# Antibody variants against the SseB N-terminal domain

A helix lysine was the most distinctive feature of this site: three acidic side chains of the light chain gathered around it. The target was an SseB protein N-terminal domain-containing protein from Eubacteriales, or one domain of it. No binding was measured; the structures and the outcomes alike are the output of a structure prediction model, so whether any design really binds is unknown.

Target sequence: MFKDLFKKKEVVDNNINFDVLVEKVKKMPFKEGQNFLWKETFSLDKWNFITKPVMDINDPRPFIGEVEGKGWMYVFTDGPHARKFGEAQRLVNADGSINTIAMEPAKAVEWLCKWEESGVYGIMFNAGEFCWFAPIANLKPIMEYLNGGNA

Starting design, an antibody Fv: VH: QVHLVQSGAEVKEPGSSVTVSCKASGGIFIMYAVSWVRQAPGQGLEWMGGIDPFLKLATSAQRFQGRVTFTADESTTTVYMDLSSLRSDDTAVYYCARYPSFFNFQPKTENDDDRASWGQGTLVTVSS VL: EIVMTQSPATLSLSSGERATLSCRASRSVHDELAWYQQKPGQAPRLLIYDASNRATGFSARFAGSGSGTEFTLTISSLQSEDSAIYYCQQRLWWLDLTFGQGTKVEIK

HC and LC mark the binder's heavy and light chains, and numbering is sequential along each chain. The lysine was target Lys31, in modelled salt bridges with LC Asp31, Glu32 and Asp50. Beside it, HC Phe102, Phe103 and Phe105 from CDR-H3 covered a largely hydrophobic surface including target Phe30, Leu37, Trp38 and Trp132. CDR-H1 lay along target Glu68 and Phe133. The starting design was the first running best.

## HC F105M

This CDR-H3 substitution was predicted to leave affinity about the same, and the running best was kept. Phe105 lay against target Gln34, Trp38, Ile142 and Tyr145, with a backbone hydrogen bond to Asn138. Met105 kept all of these. The likely reason is that methionine is also large and hydrophobic.

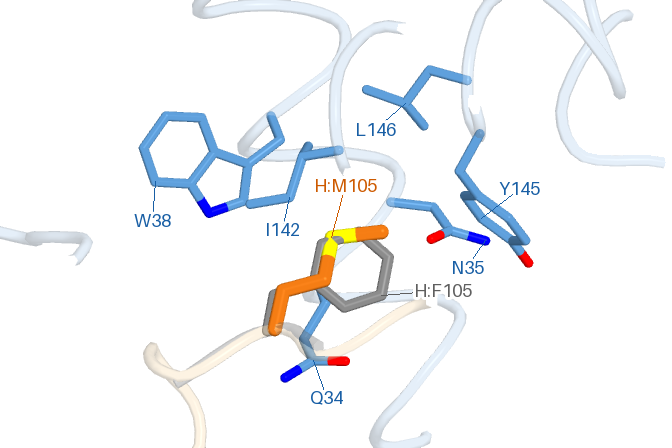
Close-up of HC F105M with target Gln34, Trp38, Ile142 and Tyr145; the old side chain is gray, the new one orange and the target blue. Each close-up shows one of several predicted models, with close polar atoms joined by dashes; the text counts only contacts that most of the models share.

## LC W93Y

Replacing this CDR-L3 tryptophan was predicted to give tighter binding, and the variant became the running best. Both Trp93 and Tyr93 rested on target Met28 and Pro29, while neighboring LC Trp94 lost a hydrogen bond to the backbone of Lys26. The contacts therefore do not account for the gain. Perhaps a smaller aromatic ring with a polar hydroxyl suited this exposed loop better.

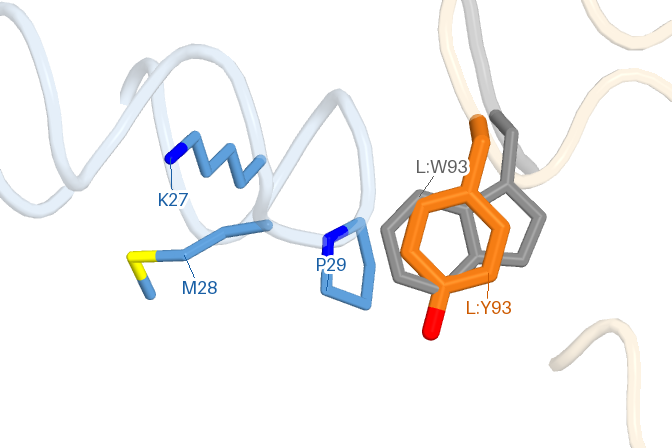
Close-up of LC W93Y with target Lys27, Met28 and Pro29.

## HC I30F, HC L55H and LC E32D

Together, these substitutions in CDR-H1, CDR-H2 and CDR-L1 were expected to enhance affinity, and all three were carried forward. Ile30 had touched target Phe133; Phe30 also reached Val67, Trp72 and Met124, and kept the backbone hydrogen bond to Glu68. Leu55 had lain against Lys26, whereas the His55 side chain hydrogen-bonded to the backbone of Glu129 and Cys131. Asp32 preserved the salt bridge to Lys31. Added hydrophobic and polar contacts plausibly helped, but the shares of the three cannot be separated here.

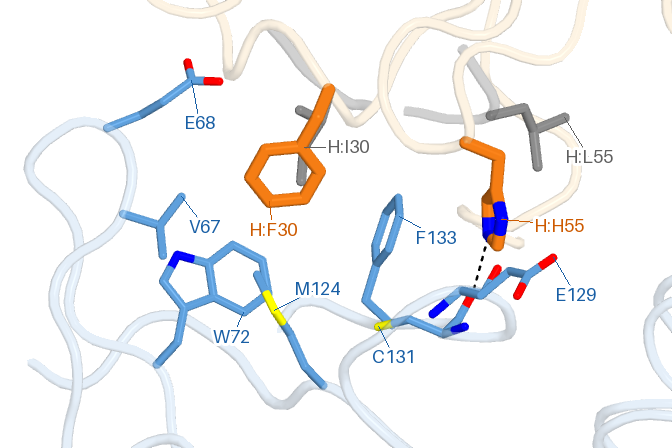
Close-up of HC I30F and HC L55H with target Val67, Glu68, Trp72, Met124, Glu129, Cys131 and Phe133.

## HC F30W and LC Y93D

This pair was predicted to bind far more weakly, so the running best stayed in place. Trp30 still met target Val67, Trp72, Met124 and Phe133, but its backbone hydrogen bond to Glu68 disappeared. Asp93 kept only faint contact with Met28, Pro29 and Phe30, where Tyr93 had lain firmly on the first two. A short, charged side chain is probably a poor substitute for an aromatic one there, although the pairing hides how much each change cost.

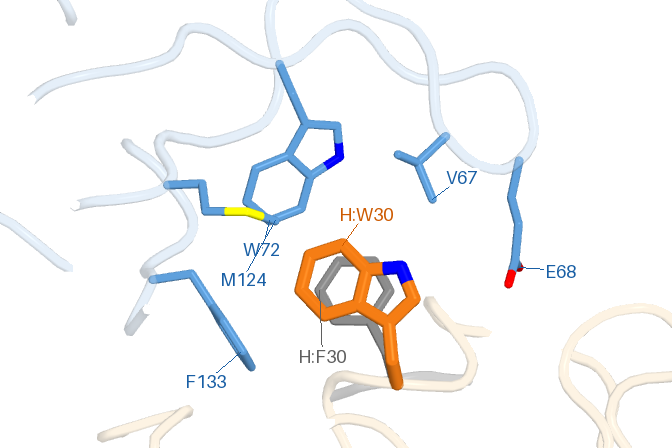
Close-up of HC F30W with target Val67, Glu68, Trp72, Met124 and Phe133.

## HC G27D, HC F103L and LC L92I

With these three substitutions, affinity was expected to be greatly reduced; none was carried forward. In CDR-H3, Phe103 had touched target Val22, Lys26, Trp132 and Phe133. Leu103 kept the last two and gained a backbone hydrogen bond with Phe133, but lost the others. In CDR-H1, Asp27 sat near Glu68, as Gly27 had, while in CDR-L3 Ile92 retained Leu92's contacts. Lost aromatic bulk at 103 and like charge near Glu68 are both possible causes.

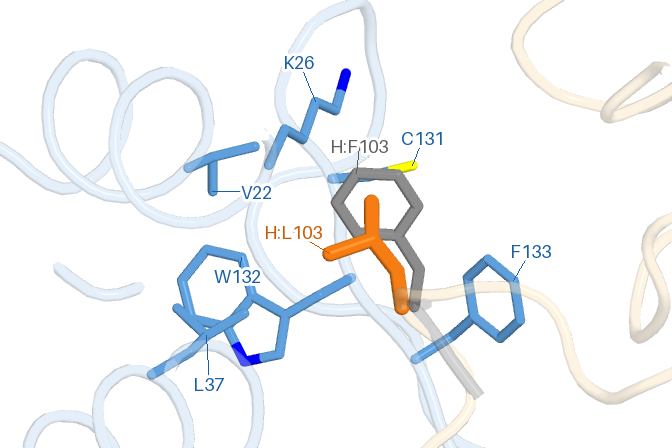
Close-up of HC F103L with target Val22, Lys26, Leu37, Trp132 and Phe133.

## HC S101M

This single CDR-H3 substitution was predicted to weaken binding greatly, and the running best was retained. Ser101 had only grazed target Phe30 and Gln34; Met101 grazed Phe30 and Phe133. The larger differences were next door, where HC Phe102 lost Val25 and HC Phe103 shifted toward Gln34 and Asn138. The longer side chain probably disturbed its neighbors in the loop.

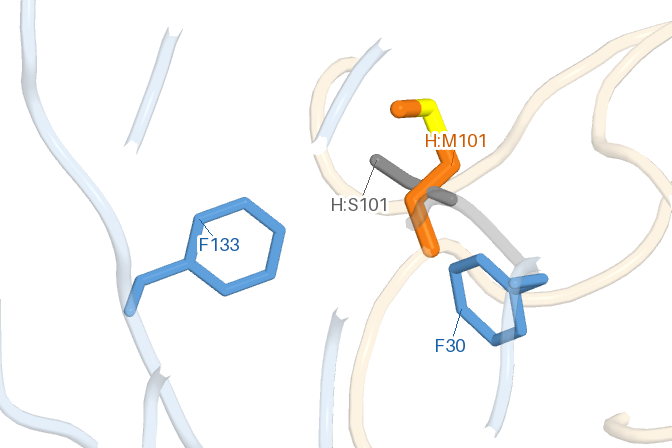
Close-up of HC S101M with target Phe30 and Phe133.

## HC F30I

Returning this CDR-H1 position to isoleucine was predicted to make little difference, and Phe30 remained in the running best. Ile30 kept target Val67, Trp72, Phe133 and the backbone hydrogen bond to Glu68, giving up Met124. HC His55 also lost its contacts with Glu129 and Phe130. Either hydrophobic side chain seems able to serve, so Phe30 alone is not shown to explain the earlier three-part gain.

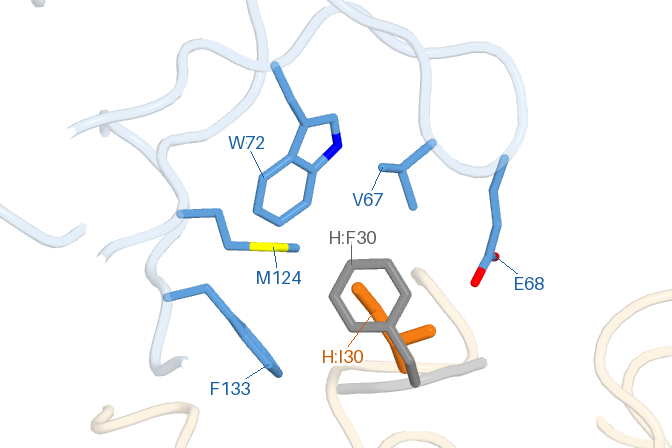
Close-up of HC F30I with target Val67, Glu68, Trp72, Met124 and Phe133.

## HC F54L, HC F105L and LC Y93K

The combination was predicted to bind more weakly, and the running best did not change. In CDR-H2, Leu54 held the same contacts with target Cys131 and Phe133 as Phe54. Leu105 kept Gln34, Trp38 and Ile142 but lost Tyr145 and the backbone hydrogen bond to Asn138. Lys93 made only weak contact with the Met28–Pro29 loop, close to Lys27. Like charge there may have contributed, but no one substitution can be blamed.

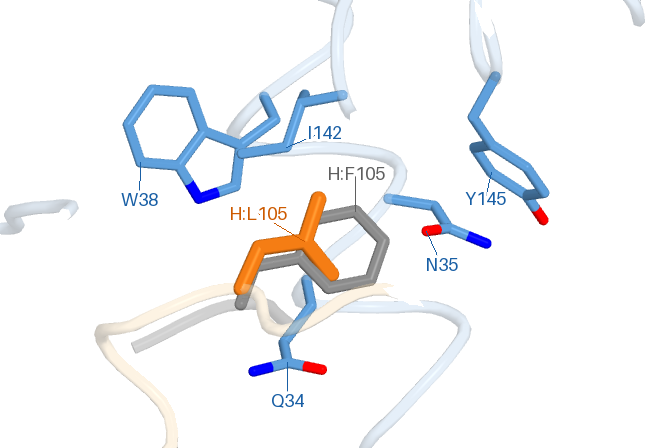
Close-up of HC F105L with target Gln34, Trp38, Ile142 and Tyr145.

## HC M31L and LC R91I

Predicted affinity was essentially unchanged by this pair, which was not carried forward. In CDR-H1, Leu31 lay against target Phe133 and Pro135 just as Met31 had. In CDR-L3, Arg91 had scarcely met Phe30, while Ile91 settled against it. HC His55, however, lost contacts with Glu129 and Phe130. The similar hydrophobic character of methionine and leucine fits the neutral result.

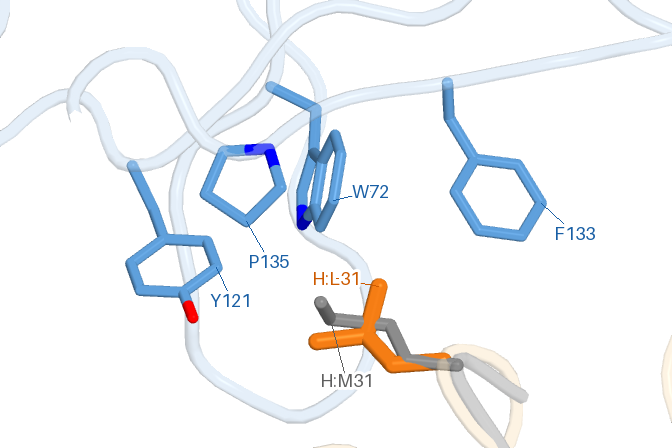
Close-up of HC M31L with target Trp72, Tyr121, Phe133 and Pro135.

## HC F103L and LC D50R

Affinity was expected to fall sharply with this pair, and the running best stood. Leu103 touched target Leu37 and Trp132 but lost Phe103's contacts with Val22, Lys26 and Phe133. In CDR-L2, Asp50 had formed a salt bridge with Lys31; Arg50 had no steady contact with the target. Reversing the charge beside a lysine is a likely penalty, though its share cannot be told from that of Leu103.

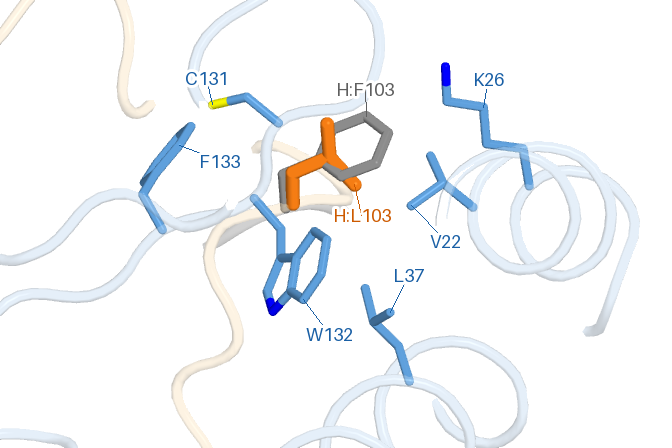
Close-up of HC F103L with target Val22, Lys26, Leu37, Trp132 and Phe133.

## HC F29I

This CDR-H1 substitution was predicted to have no clear effect on affinity, so Phe29 was kept. Both residues made the same backbone hydrogen bond to target Glu68. HC Phe30 lost Val67, Trp72 and Met124, while HC Met31 gained Val67 and Trp72. That exchange among hydrophobic neighbors may explain the even result.

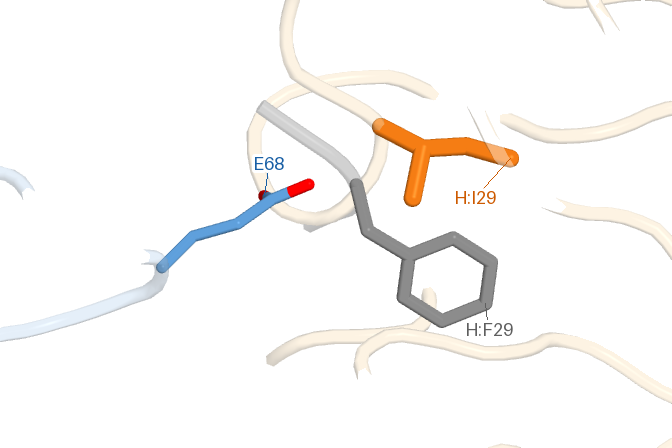
Close-up of HC F29I with target Glu68.

## HC N104I

Swapping this CDR-H3 asparagine for isoleucine was expected to reduce affinity, and Asn104 stayed in the running best. Ile104 still lay against target Phe133 and added a backbone hydrogen bond to Gln34. Elsewhere, HC Ile28 lost Glu68 and HC His55 lost its bond to the Glu129 backbone. These mixed changes do not clearly explain the result.

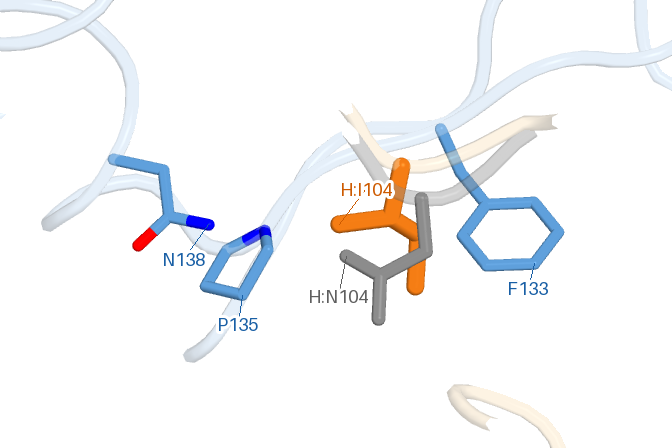
Close-up of HC N104I with target Phe133, Pro135 and Asn138.

## HC L57Q and HC F103N

This pair was predicted to bind more weakly and was not adopted. In CDR-H2, Leu57 had lain on target Lys26, which Gln57 hardly met. Asn103 kept Trp132 and Phe133 and its side chain hydrogen-bonded to the Cys131 backbone, but Val22 and Lys26 were lost, as was HC His55's own bond to Cys131. A small polar side chain probably replaces an aromatic ring poorly here, with Gln57 as a possible second cause.

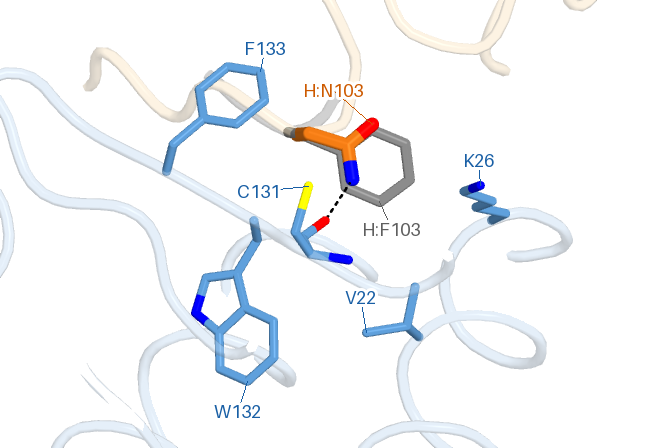
Close-up of HC F103N with target Val22, Lys26, Cys131, Trp132 and Phe133.

## HC F29Y, HC F30L and LC Y93S

Weaker binding was predicted for this trio, leaving the running best as it was. Tyr29 preserved the backbone hydrogen bond to target Glu68. Leu30 kept its own, along with Val67, Trp72 and Phe133, but lost Met124. Ser93 had only slight contact with Met28, Pro29 and Phe30. Loss of the aromatic ring at LC 93 is a plausible cause, not an isolated one.

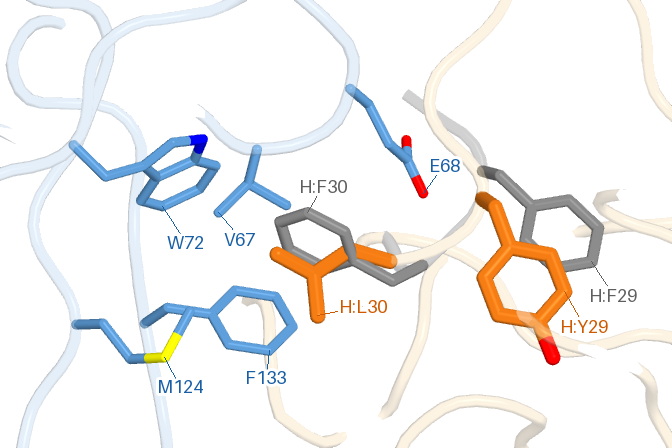
Close-up of HC F29Y and HC F30L with target Val67, Glu68, Trp72, Met124 and Phe133.

## HC L57T and LC W94S

This pair was predicted to bind more tightly and became the running best. Leu57 had touched target Lys26, and Trp94 had covered Lys26 and Phe30; Thr57 had no steady contact, and Ser94 only brushed Phe30. In exchange, HC His55 hydrogen-bonded to Lys26, HC Phe103 reached Leu37 and LC Asp32 reached Phe30. Smaller side chains may have left room for these neighbors, but the pair was not separated.

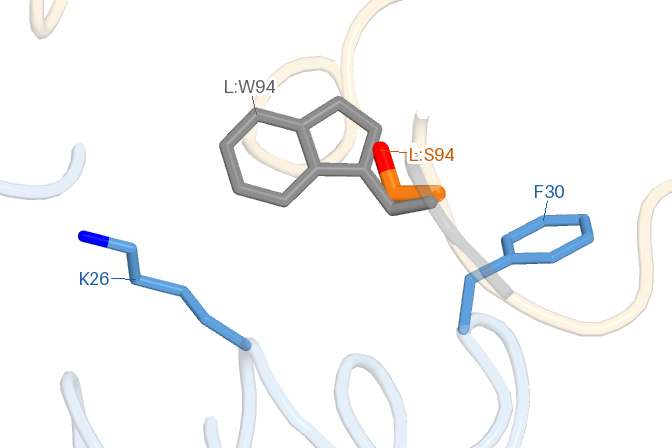
Close-up of LC W94S with target Lys26 and Phe30.

## LC D32Y and LC L92E

Together these light-chain substitutions were expected to reduce affinity, and the running best was unchanged. Tyr32 still lay against target Lys31 but could not replace Asp32's salt bridge, and LC Asp31 lost its salt bridge too. Glu92 kept Leu92's contact with Pro29 and backbone hydrogen bond with Phe30. Lost negative charge around Lys31 is the likeliest reason, though Glu92 may also have mattered.

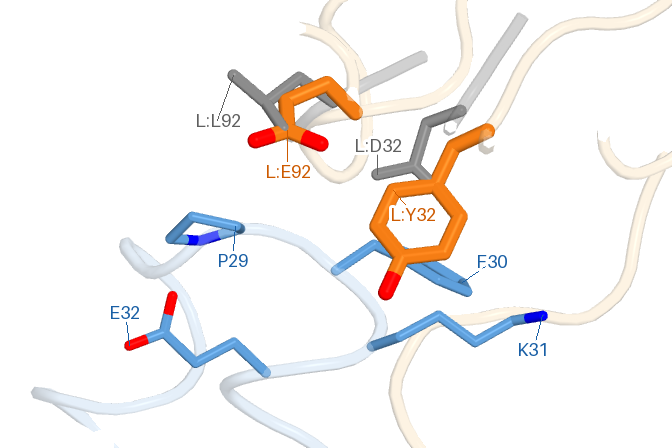
Close-up of LC D32Y and LC L92E with target Pro29, Phe30 and Lys31.

## The final design

The overall best was the variant that introduced HC L57T and LC W94S, on top of HC I30F, HC L55H, LC E32D and LC W93Y. It was predicted to bind far more tightly than the starting design.

Final design: VH: QVHLVQSGAEVKEPGSSVTVSCKASGGIFFMYAVSWVRQAPGQGLEWMGGIDPFHKTATSAQRFQGRVTFTADESTTTVYMDLSSLRSDDTAVYYCARYPSFFNFQPKTENDDDRASWGQGTLVTVSS VL: EIVMTQSPATLSLSSGERATLSCRASRSVHDDLAWYQQKPGQAPRLLIYDASNRATGFSARFAGSGSGTEFTLTISSLQSEDSAIYYCQQRLYSLDLTFGQGTKVEIK

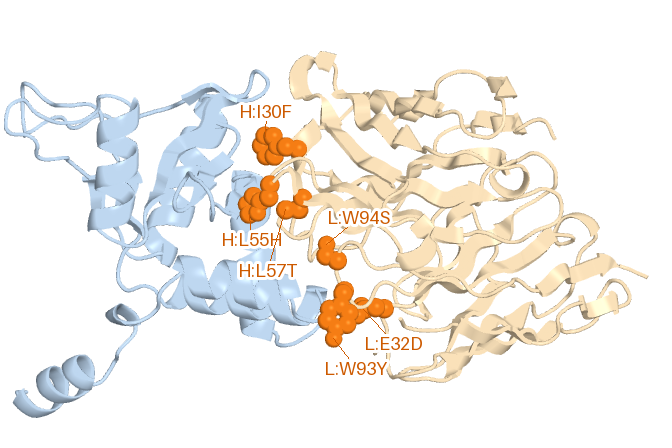
The whole final complex, with the target pale blue, the binder pale orange and the side chains that differ from the start as orange spheres.

## What this target wants from a binder

The predictions favor acidic side chains at LC 31, 32 and 50 around target Lys31. Losing the acid at 32 or reversing the charge at 50 accompanied weaker predictions, each time alongside another substitution.

On the heavy chain, they favor phenylalanine at 103, among target Val22, Lys26, Leu37, Trp132 and Phe133; leucine and asparagine fared worse, though always in combinations. Position 105 accepted methionine, while leucine appeared only in a weaker combination. Positions 29, 30 and 31 tolerated some hydrophobic exchanges. Small Ser101 and polar Asn104 are worth keeping, since each single replacement tested was unfavorable.

At LC 93, tyrosine was favored over tryptophan in a direct comparison; aspartate, lysine and serine appeared only in weaker combinations. Histidine at HC 55, threonine at HC 57 and serine at LC 94 belonged to improved combinations, so their separate value remains open. What to avoid is positive charge near Lys31, extra bulk at HC 101 and, more tentatively, added negative charge near Glu68.